Tuning a minibinder against an NADPH-dependent FMN reductase

The most distinctive residue at this site was a leucine on one of the target's helices, tucked against both helical and strand residues of the starting binder. The target was an NADPH-dependent FMN reductase from Actinomycetes, possibly just one domain of it, and the binder was an 89-residue miniprotein. All structures and binding effects here were computed, and none was measured.

Target sequence: MGHHGTISRTTLVIGNPRPGSRTRAVAEELARALVSQTGRHDATTHVIDLAEHASELVDASGGHRDRYAIPADVEVVIVATPVYKSSFTGLLKLFLDQLPPGGLARVVAVPVSVSASLAHKLVADLHLRPVLAELGASLPVPSLLVEEAELGAVPELAREWAGRYAPVVAATVAALRQPAEATAV

Starting binder: SLSYRESSRALAAFIRRVARERGLSEEEVLEQIGEILARKARALGFDDVSLGDDAPYVDPKGRLNLLLVDRKGKKRTFSIALSEFRRRR

Structure prediction before any mutation:
Amino acid sequence: MGHHGTISRTTLVIGNPRPGSRTRAVAEELARALVSQTGRHDATTHVIDLAEHASELVDASGGHRDRYAIPADVEVVIVATPVYKSSFTGLLKLFLDQLPPGGLARVVAVPVSVSASLAHKLVADLHLRPVLAELGASLPVPSLLVEEAELGAVPELAREWAGRYAPVVAATVAALRQPAEATAV
Amino acid sequence: SLSYRESSRALAAFIRRVARERGLSEEEVLEQIGEILARKARALGFDDVSLGDDAPYVDPKGRLNLLLVDRKGKKRTFSIALSEFRRRR
Repeated sequence: MGHHGTISRTTLVIGNPRPGSRTRAVAEELARALVSQTGRHDATTHVIDLAEHASELVDASGGHRDRYAIPADVEVVIVATPVYKSSFTGLLKLFLDQLPPGGLARVVAVPVSVSASLAHKLVADLHLRPVLAELGASLPVPSLLVEEAELGAVPELAREWAGRYAPVVAATVAALRQPAEATAV
Repeated sequence: SLSYRESSRALAAFIRRVARERGLSEEEVLEQIGEILARKARALGFDDVSLGDDAPYVDPKGRLNLLLVDRKGKKRTFSIALSEFRRRR
């Protein structure tokens, strides 16, 4: 498993409008499980809790974007959002809209959502995955979609998810590291 | 990737067609897609699902097809015909 790929640089982007959210807790549990399965001992996880940057996100000048920028060496971005009105949050949308064309090229994205119902979580995922793909992300695995009633079981859900999909994430990260000509089809 | 982008365009075209034919907004069509999928999945005991890694597509009969995956990794494709959408109330 580790000899086919490892993960060393993960970033969490948390779209909840309040900092320190349960949405963030879910993303952190998933990141821990992912790194535990495929990470190096020196793996790092960077957290961008967008609620902490709401005023900078709405500032048209863009003078403070470095305060919530995704690190250039990122390999995996976990994009986590509560479900509002059957979609991801406007705060997350503002952040994604500020990324340049291809801003997630060579990055594996893993969507995460927290919602009240099965119907809402499926709709939210239908909205979010295309946006991430348009930004150039690879989405090689299913999202982790959690209902509010399941929050107490999230550590177990994250471990089960990682047991199944972490190898795919790590292999994709390794493939994306290759020179562009090696990945052309 | 590129195959997902192509499927996203097909999904968008399906949504626009349903919206026109049923007098719905595109958002309302998406909400009904979620409701129909949840109902079909629950009827088969296939709950605790998320969207799979295969992108949605429209088949030659004009039906929207979506891959759902449960927490055990079991996959099942669900089809939605235009006739399953309700008109705006």

That leucine was Leu126. Mutations were always on the binder, and every residue below with a number above 100 belongs to the target. Each candidate was built on the running best and compared with it.

Candidate 1. L51I changed a residue in the binder's first strand that lay against target Leu122, Asp125 and Leu126. Predicted binding was flat against the running best, so Leu51 stayed. Isoleucine touched the same residues, suggesting that the patch accepted either shape of a medium-sized aliphatic side chain.

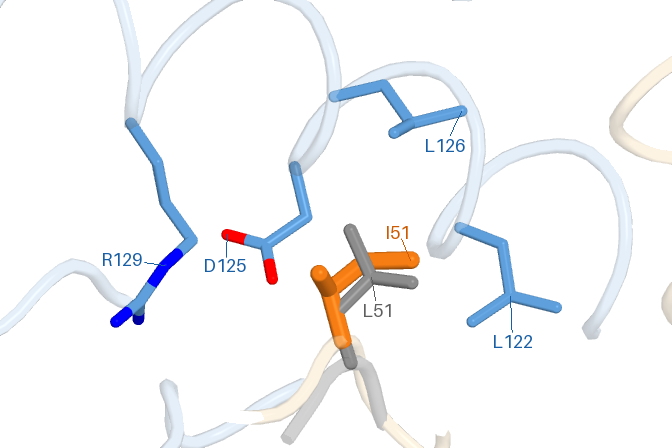
L51I beside Leu122, Asp125, Leu126 and Arg129, with the old side chain in gray, the new one in orange and target residues in blue. Each close-up shows one of several predicted models, with close polar atoms joined by dashes; a bond that most other predictions lack is treated as absent in the text.

Candidate 2. G34I added a side chain in the second helix, where glycine had only grazed target Ala119, Leu122 and Val123. It was predicted to weaken binding sharply and was dropped. The complex could not be modelled with confidence, so any explanation is tentative, but the helices may have sat too close to admit a branched side chain.

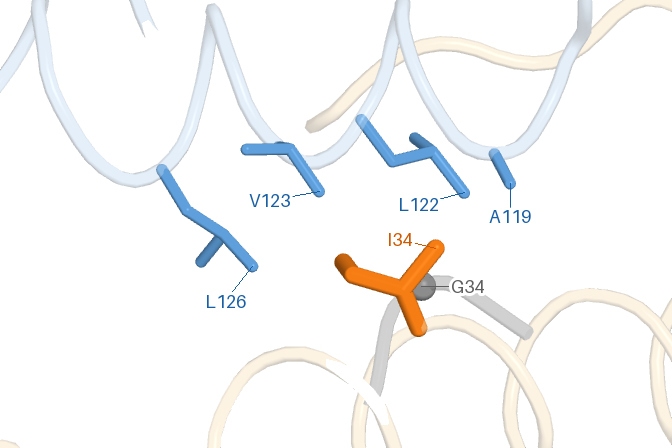
G34I with target Ala119, Leu122, Val123 and Leu126.

Candidate 3. D53S replaced a loop aspartate resting on target Val141. Predicted affinity improved, making this the running best. Serine reached Pro140 as well as Val141, and binder Ile33 picked up Leu126. A small neutral residue was probably easier than a carboxylate to place against this nonpolar loop.

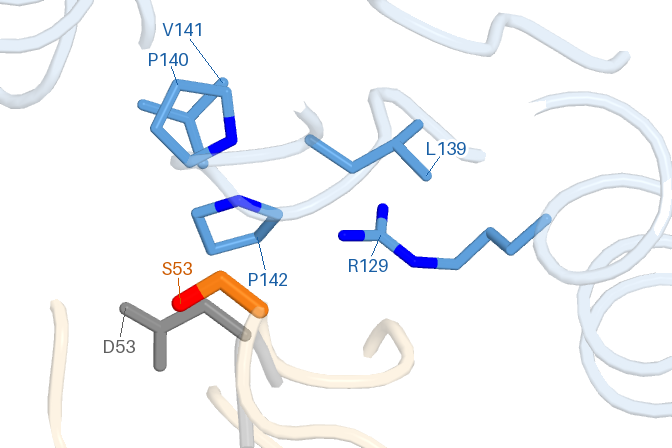
D53S with target Arg129 and the stretch from Leu139 to Pro142.

Candidate 4. S50F+R71K altered a first-strand serine, which hydrogen-bonded to the target's Ser143 backbone and touched Leu145, and a loop arginine. Arg71 had bonded to the Leu145 backbone, paired with Glu150, leaned on Leu157 and sat near the like-charged Lys121. The model rated the pair a much weaker binder, and it was discarded. Phe50 met Leu144 and Leu145 but lost the hydrogen bond, while Lys71 kept only a backbone bond to Arg164. Phenylalanine's bulk may have disturbed the fit, though neither mutation was tested alone.

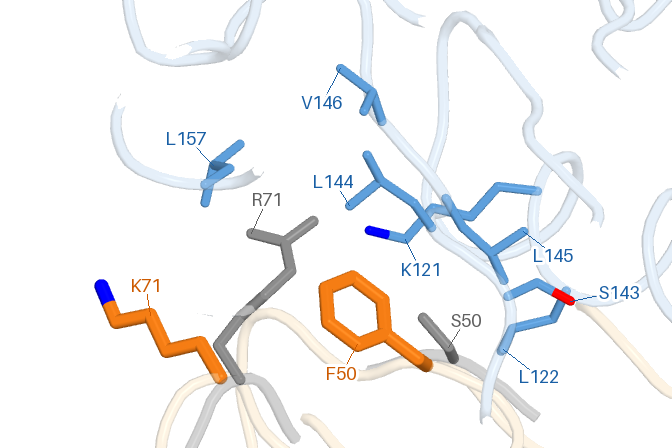
S50F+R71K with target Lys121, Leu122, Ser143 to Val146, and Leu157.

Candidate 5. D47F+L51W put aromatics in place of a loop aspartate that skimmed target Leu118 and Glu147, and of the leucine on Leu122, Asp125 and Leu126. Computed binding went down, so both were left behind. Phe47 found no stable partner. Trp51 kept the leucine's contacts and hydrogen-bonded to the Leu122 backbone, but Leu126 lost binder Leu66 and gained Leu11. The indole may have crowded its neighbours, although Phe47 could also have been responsible.

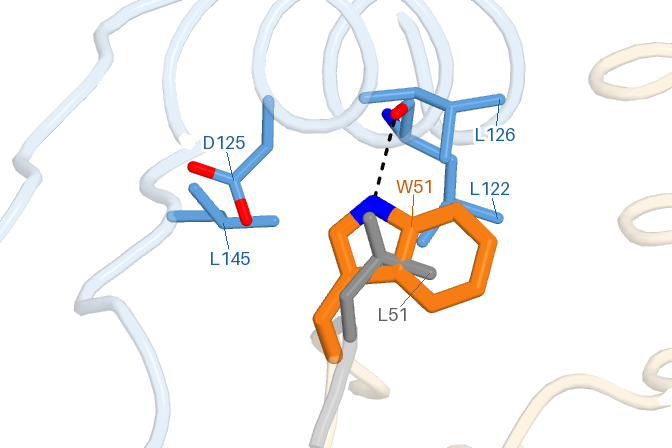
L51W with target Leu122, Asp125, Leu126 and Leu145.

Candidate 6. L30W enlarged a second-helix residue that contacted target Leu126 and His127. It was predicted to strengthen binding and joined the running best. Tryptophan held both contacts and extended to Val123. Elsewhere, binder Leu68 gained Leu122, while Ile33 left Leu126 and Val49 left Leu118. A broad ring probably covered this part of the target helix better than leucine had.

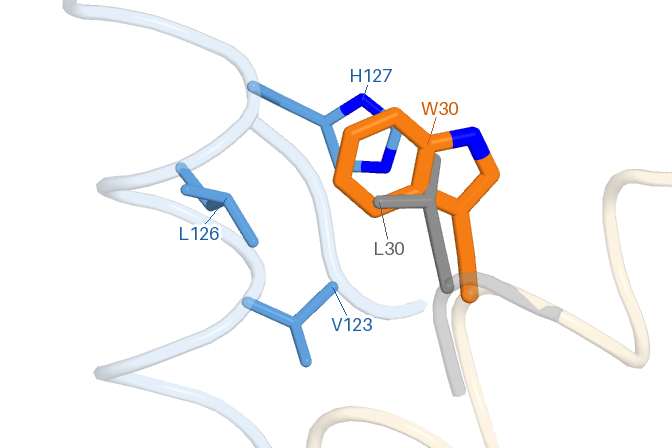
L30W with target Val123, Leu126 and His127.

Candidate 7. R71M removed the charged group that paired with target Glu150, bonded to the Leu145 backbone and lay near Lys121. Modelled affinity was essentially unchanged, and Arg71 stayed. Methionine retained the Leu157 contact and the backbone bond to Arg164. Either the lost polar contacts were worth little, or relief from Lys121's repulsion offset them.

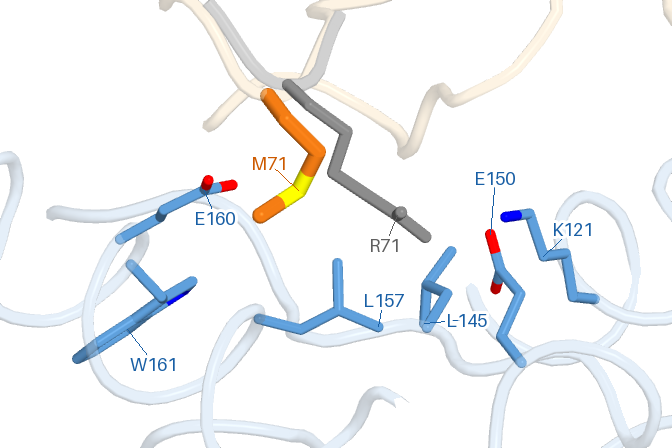
R71M with target Lys121, Leu145, Glu150, Leu157, Glu160 and Trp161.

Candidate 8. S50L+L68A changed the serine beside target Ser143 and Leu145, along with a third-strand leucine touching Leu122. The result was expected to bind about as well as the running best and was not adopted. Leu50 kept Leu145 without the hydrogen bond, and Ala68 fell out of contact. Binder Leu37 and Leu51 moved onto Leu122, perhaps compensating. The Ser143 bond thus looked dispensable, at least in this combination.

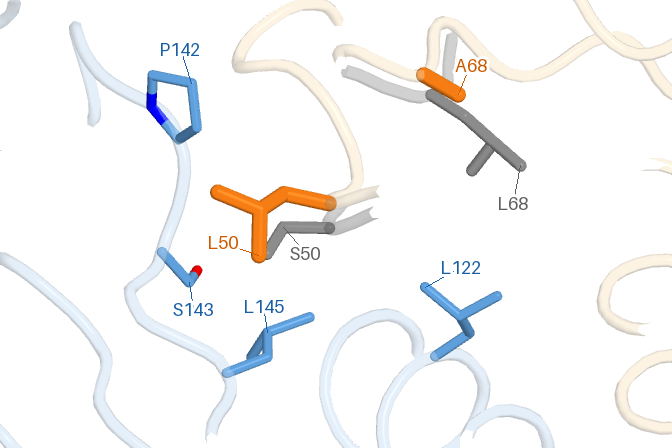
S50L+L68A with target Leu122, Pro142, Ser143 and Leu145.

Candidate 9. I33Y+V49D replaced a second-helix isoleucine that lightly brushed target Val123 and Leu126, and a first-strand valine lying on Leu122. Predicted binding fell steeply, and neither was kept. Tyr33 settled on Leu126, but Asp49 made no lasting contact. Putting a charge where valine had met a leucine was a plausible cost, though tyrosine's bulk may have contributed.

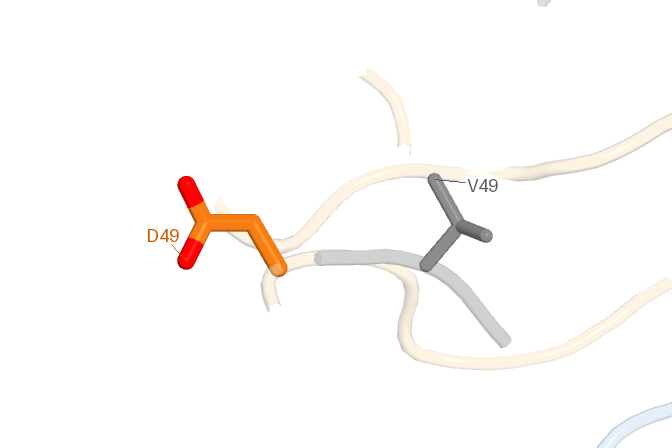
V49D, with the old binder laid onto the new pose and no target residue close enough to draw.

Candidate 10. G34L returned to the glycine, now just within reach of target Ala119 and Val123. It was predicted to weaken binding greatly, so Gly34 remained. Leucine did contact Ala119, Leu122 and Val123, but binder Ala38 lost Ala119 and Tyr4 lost Leu139. Taken with G34I, this suggested that a bulky side chain here wedged the helices apart, even when it made hydrophobic contacts of its own.

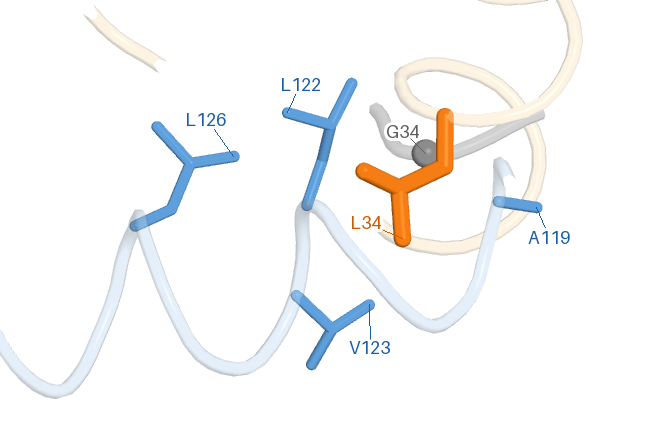
G34L with target Ala119, Leu122, Val123 and Leu126.

Candidate 11. Y4S+K72H changed a first-helix tyrosine that hydrogen-bonded to target Arg129 and lay across Pro130, Ala133 and Leu139, plus a loop lysine whose backbone bonded to Arg164. Computed affinity was reduced, and the pair was set aside. His72 preserved the backbone bond, whereas Ser4 only grazed Ala133. Serine may have been too short for that surface, but its effect was not isolated.

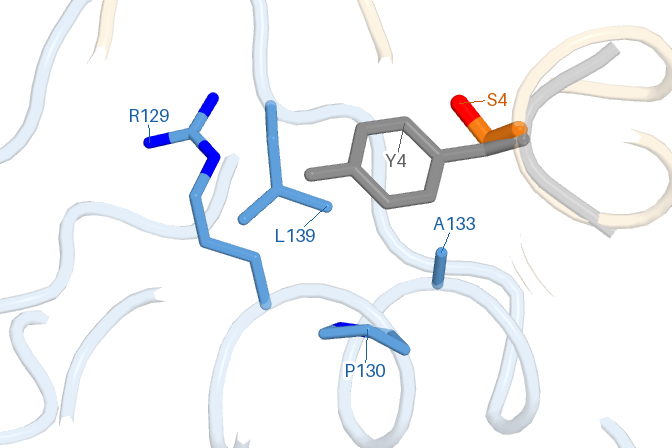
Y4S with target Arg129, Pro130, Ala133 and Leu139.

Candidate 12. W30E+V49D made acids of the tryptophan covering target Val123, Leu126 and His127 and the valine on Leu122. The prediction was a less potent binder, and the running best stood. Glu30 hydrogen-bonded to His127 but gave up the ring's packing, and Asp49 again had no steady partner. One polar bond apparently did not repay the nonpolar contact lost between the two mutations.

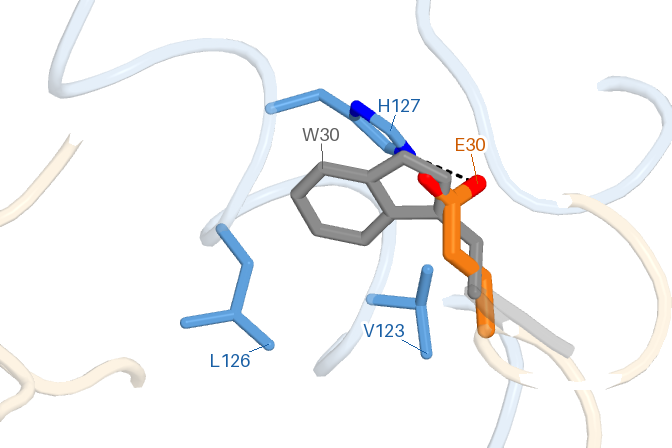
W30E with target Val123, Leu126 and His127.

Candidate 13. D48P replaced a loop aspartate sitting near the like-charged target Glu150. Predicted binding went up, and the mutation was carried forward. Proline rested on Leu118 and binder Arg71 paired with Glu160, although Tyr4, Ala38 and Val49 each shed some contact. Removing the repulsion, adding a nonpolar contact and stiffening the loop could all have helped.

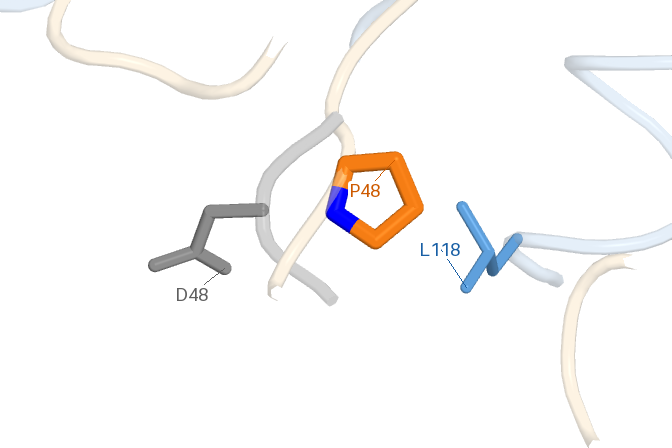
D48P with target Leu118, the old binder laid onto the new pose.

Candidate 14. Y4Q revisited the tyrosine, which in this running best touched only target Ala133. It was predicted to leave binding about the same, so Tyr4 stayed. Glutamine also reached Ala133, suggesting that a long enough side chain could serve here without a ring.

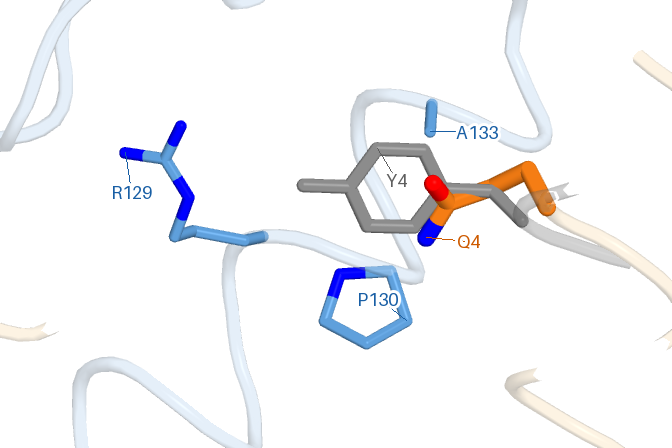
Y4Q with target Arg129, Pro130 and Ala133.

Candidate 15. W30Y+L44A swapped the ring on target Val123, Leu126 and His127 and trimmed a second-helix leucine that had no stable target contact. Modelled affinity improved, and both entered the running best. Tyr30 covered the same residues, while Ala44 stayed clear of the target. Binder Ile33 regained Leu126 and Tyr4 regained Pro130. The smaller ring may have left Ile33 more room, but an indirect effect of L44A could not be excluded.

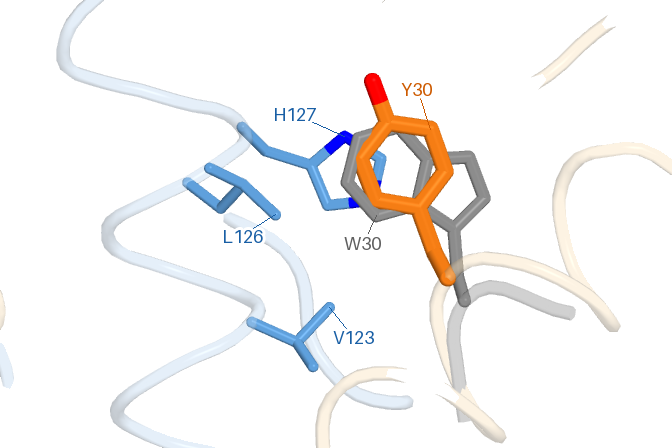
W30Y with target Val123, Leu126 and His127.

Candidate 16. P48N put a polar residue in place of the proline on target Leu118. The model expected weaker binding, and Pro48 was retained. Asparagine left Leu118 and merely skirted Lys121 and Glu150. Binder Ser50 also lost a hydrogen bond to Asp125, and Leu68 lost Leu122. Since asparagine is neutral too, proline's advantage probably went beyond charge removal, to its packing or rigidity.

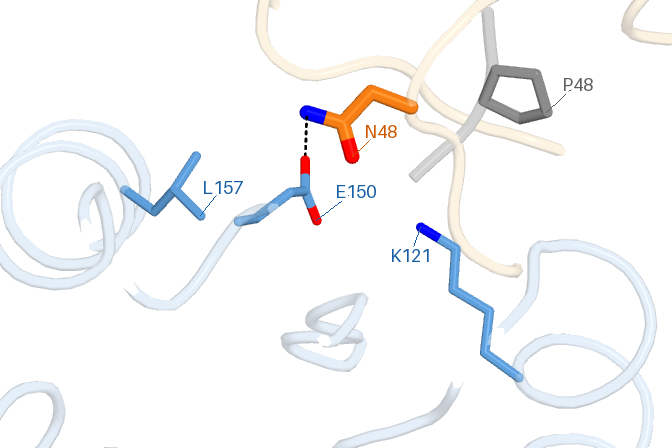
P48N with target Lys121, Glu150 and Leu157, the old binder laid onto the new pose.

Candidate 17. Y30T+G73W shrank the tyrosine on target Val123, Leu126 and His127 and enlarged a fourth-strand glycine at the fringe of Arg164 and Tyr165. Predicted binding dropped heavily, and both were rejected. Trp73 lay against Arg164 and Tyr165, but Thr30 and binder Ile33 both lost Leu126. Uncovering that leucine was a likely cost, and replacing the glycine may have strained the strand as well.

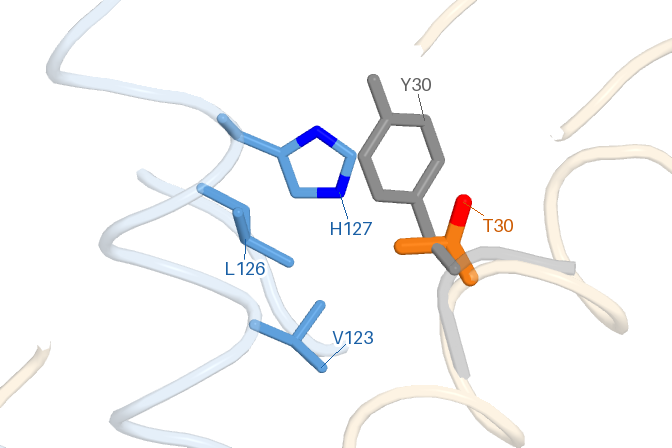
Y30T with target Val123, Leu126 and His127.

Candidate 18. R71Q changed the arginine, by now leaning on target Leu157 and paired with Glu160. It was predicted to leave binding about unchanged and was not kept. Glutamine hydrogen-bonded to Glu160, and its backbone bonded to Arg164. As with methionine, a positive charge seemed unnecessary here.

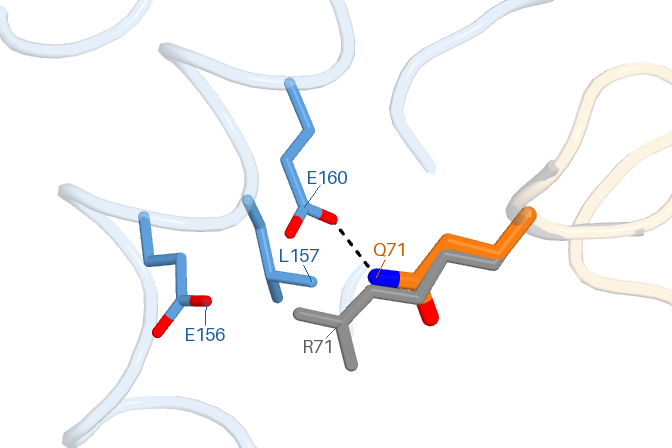
R71Q with target Glu156, Leu157 and Glu160.

The overall best was candidate 15, carrying L30Y+L44A+D48P+D53S. It was predicted to bind far better than the starting design, with a confidently modelled interface.

Final binder: SLSYRESSRALAAFIRRVARERGLSEEEVYEQIGEILARKARAAGFDPVSLGSDAPYVDPKGRLNLLLVDRKGKKRTFSIALSEFRRRR

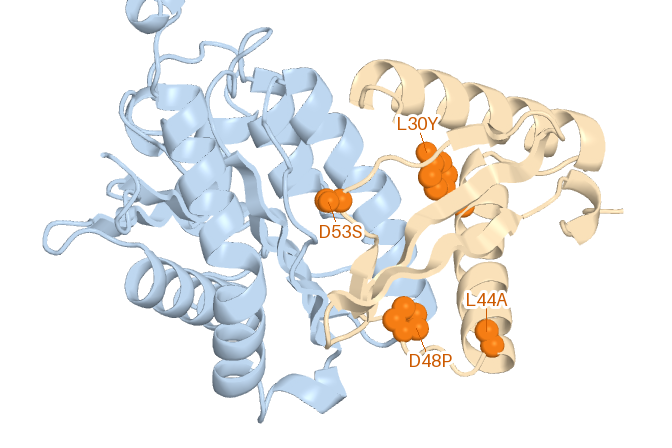
The final complex, with the target in pale blue, the binder in pale orange and side chains that differ from the start as orange spheres.

The predictions favored close nonpolar coverage of the target helix from Leu118 to His127. In the final model, binder Leu11, Tyr30, Ile33, Leu51 and Leu66 surrounded Leu126, Leu37 and Leu68 met Leu122, and Ala38 and Pro48 met Leu118. The preferred residues were an aromatic at 30, glycine at 34, proline at 48, leucine or isoleucine at 51, and a small neutral serine at 53 beside Val141. Ser50 supplied hydrogen bonds to Asp125 and the Ser143 backbone, though leucine was tolerated there in a paired mutation. The edges were more forgiving, with tyrosine or glutamine serving at 4 and arginine, methionine or glutamine at 71.

The predictions argued most clearly against bulk at 34, and also against aspartate at 48 or 53 and asparagine at 48. On the weaker evidence of paired mutations, they disfavored aspartate at 49, small or acidic residues at 30, serine at 4, and large aromatics at 50 or 51.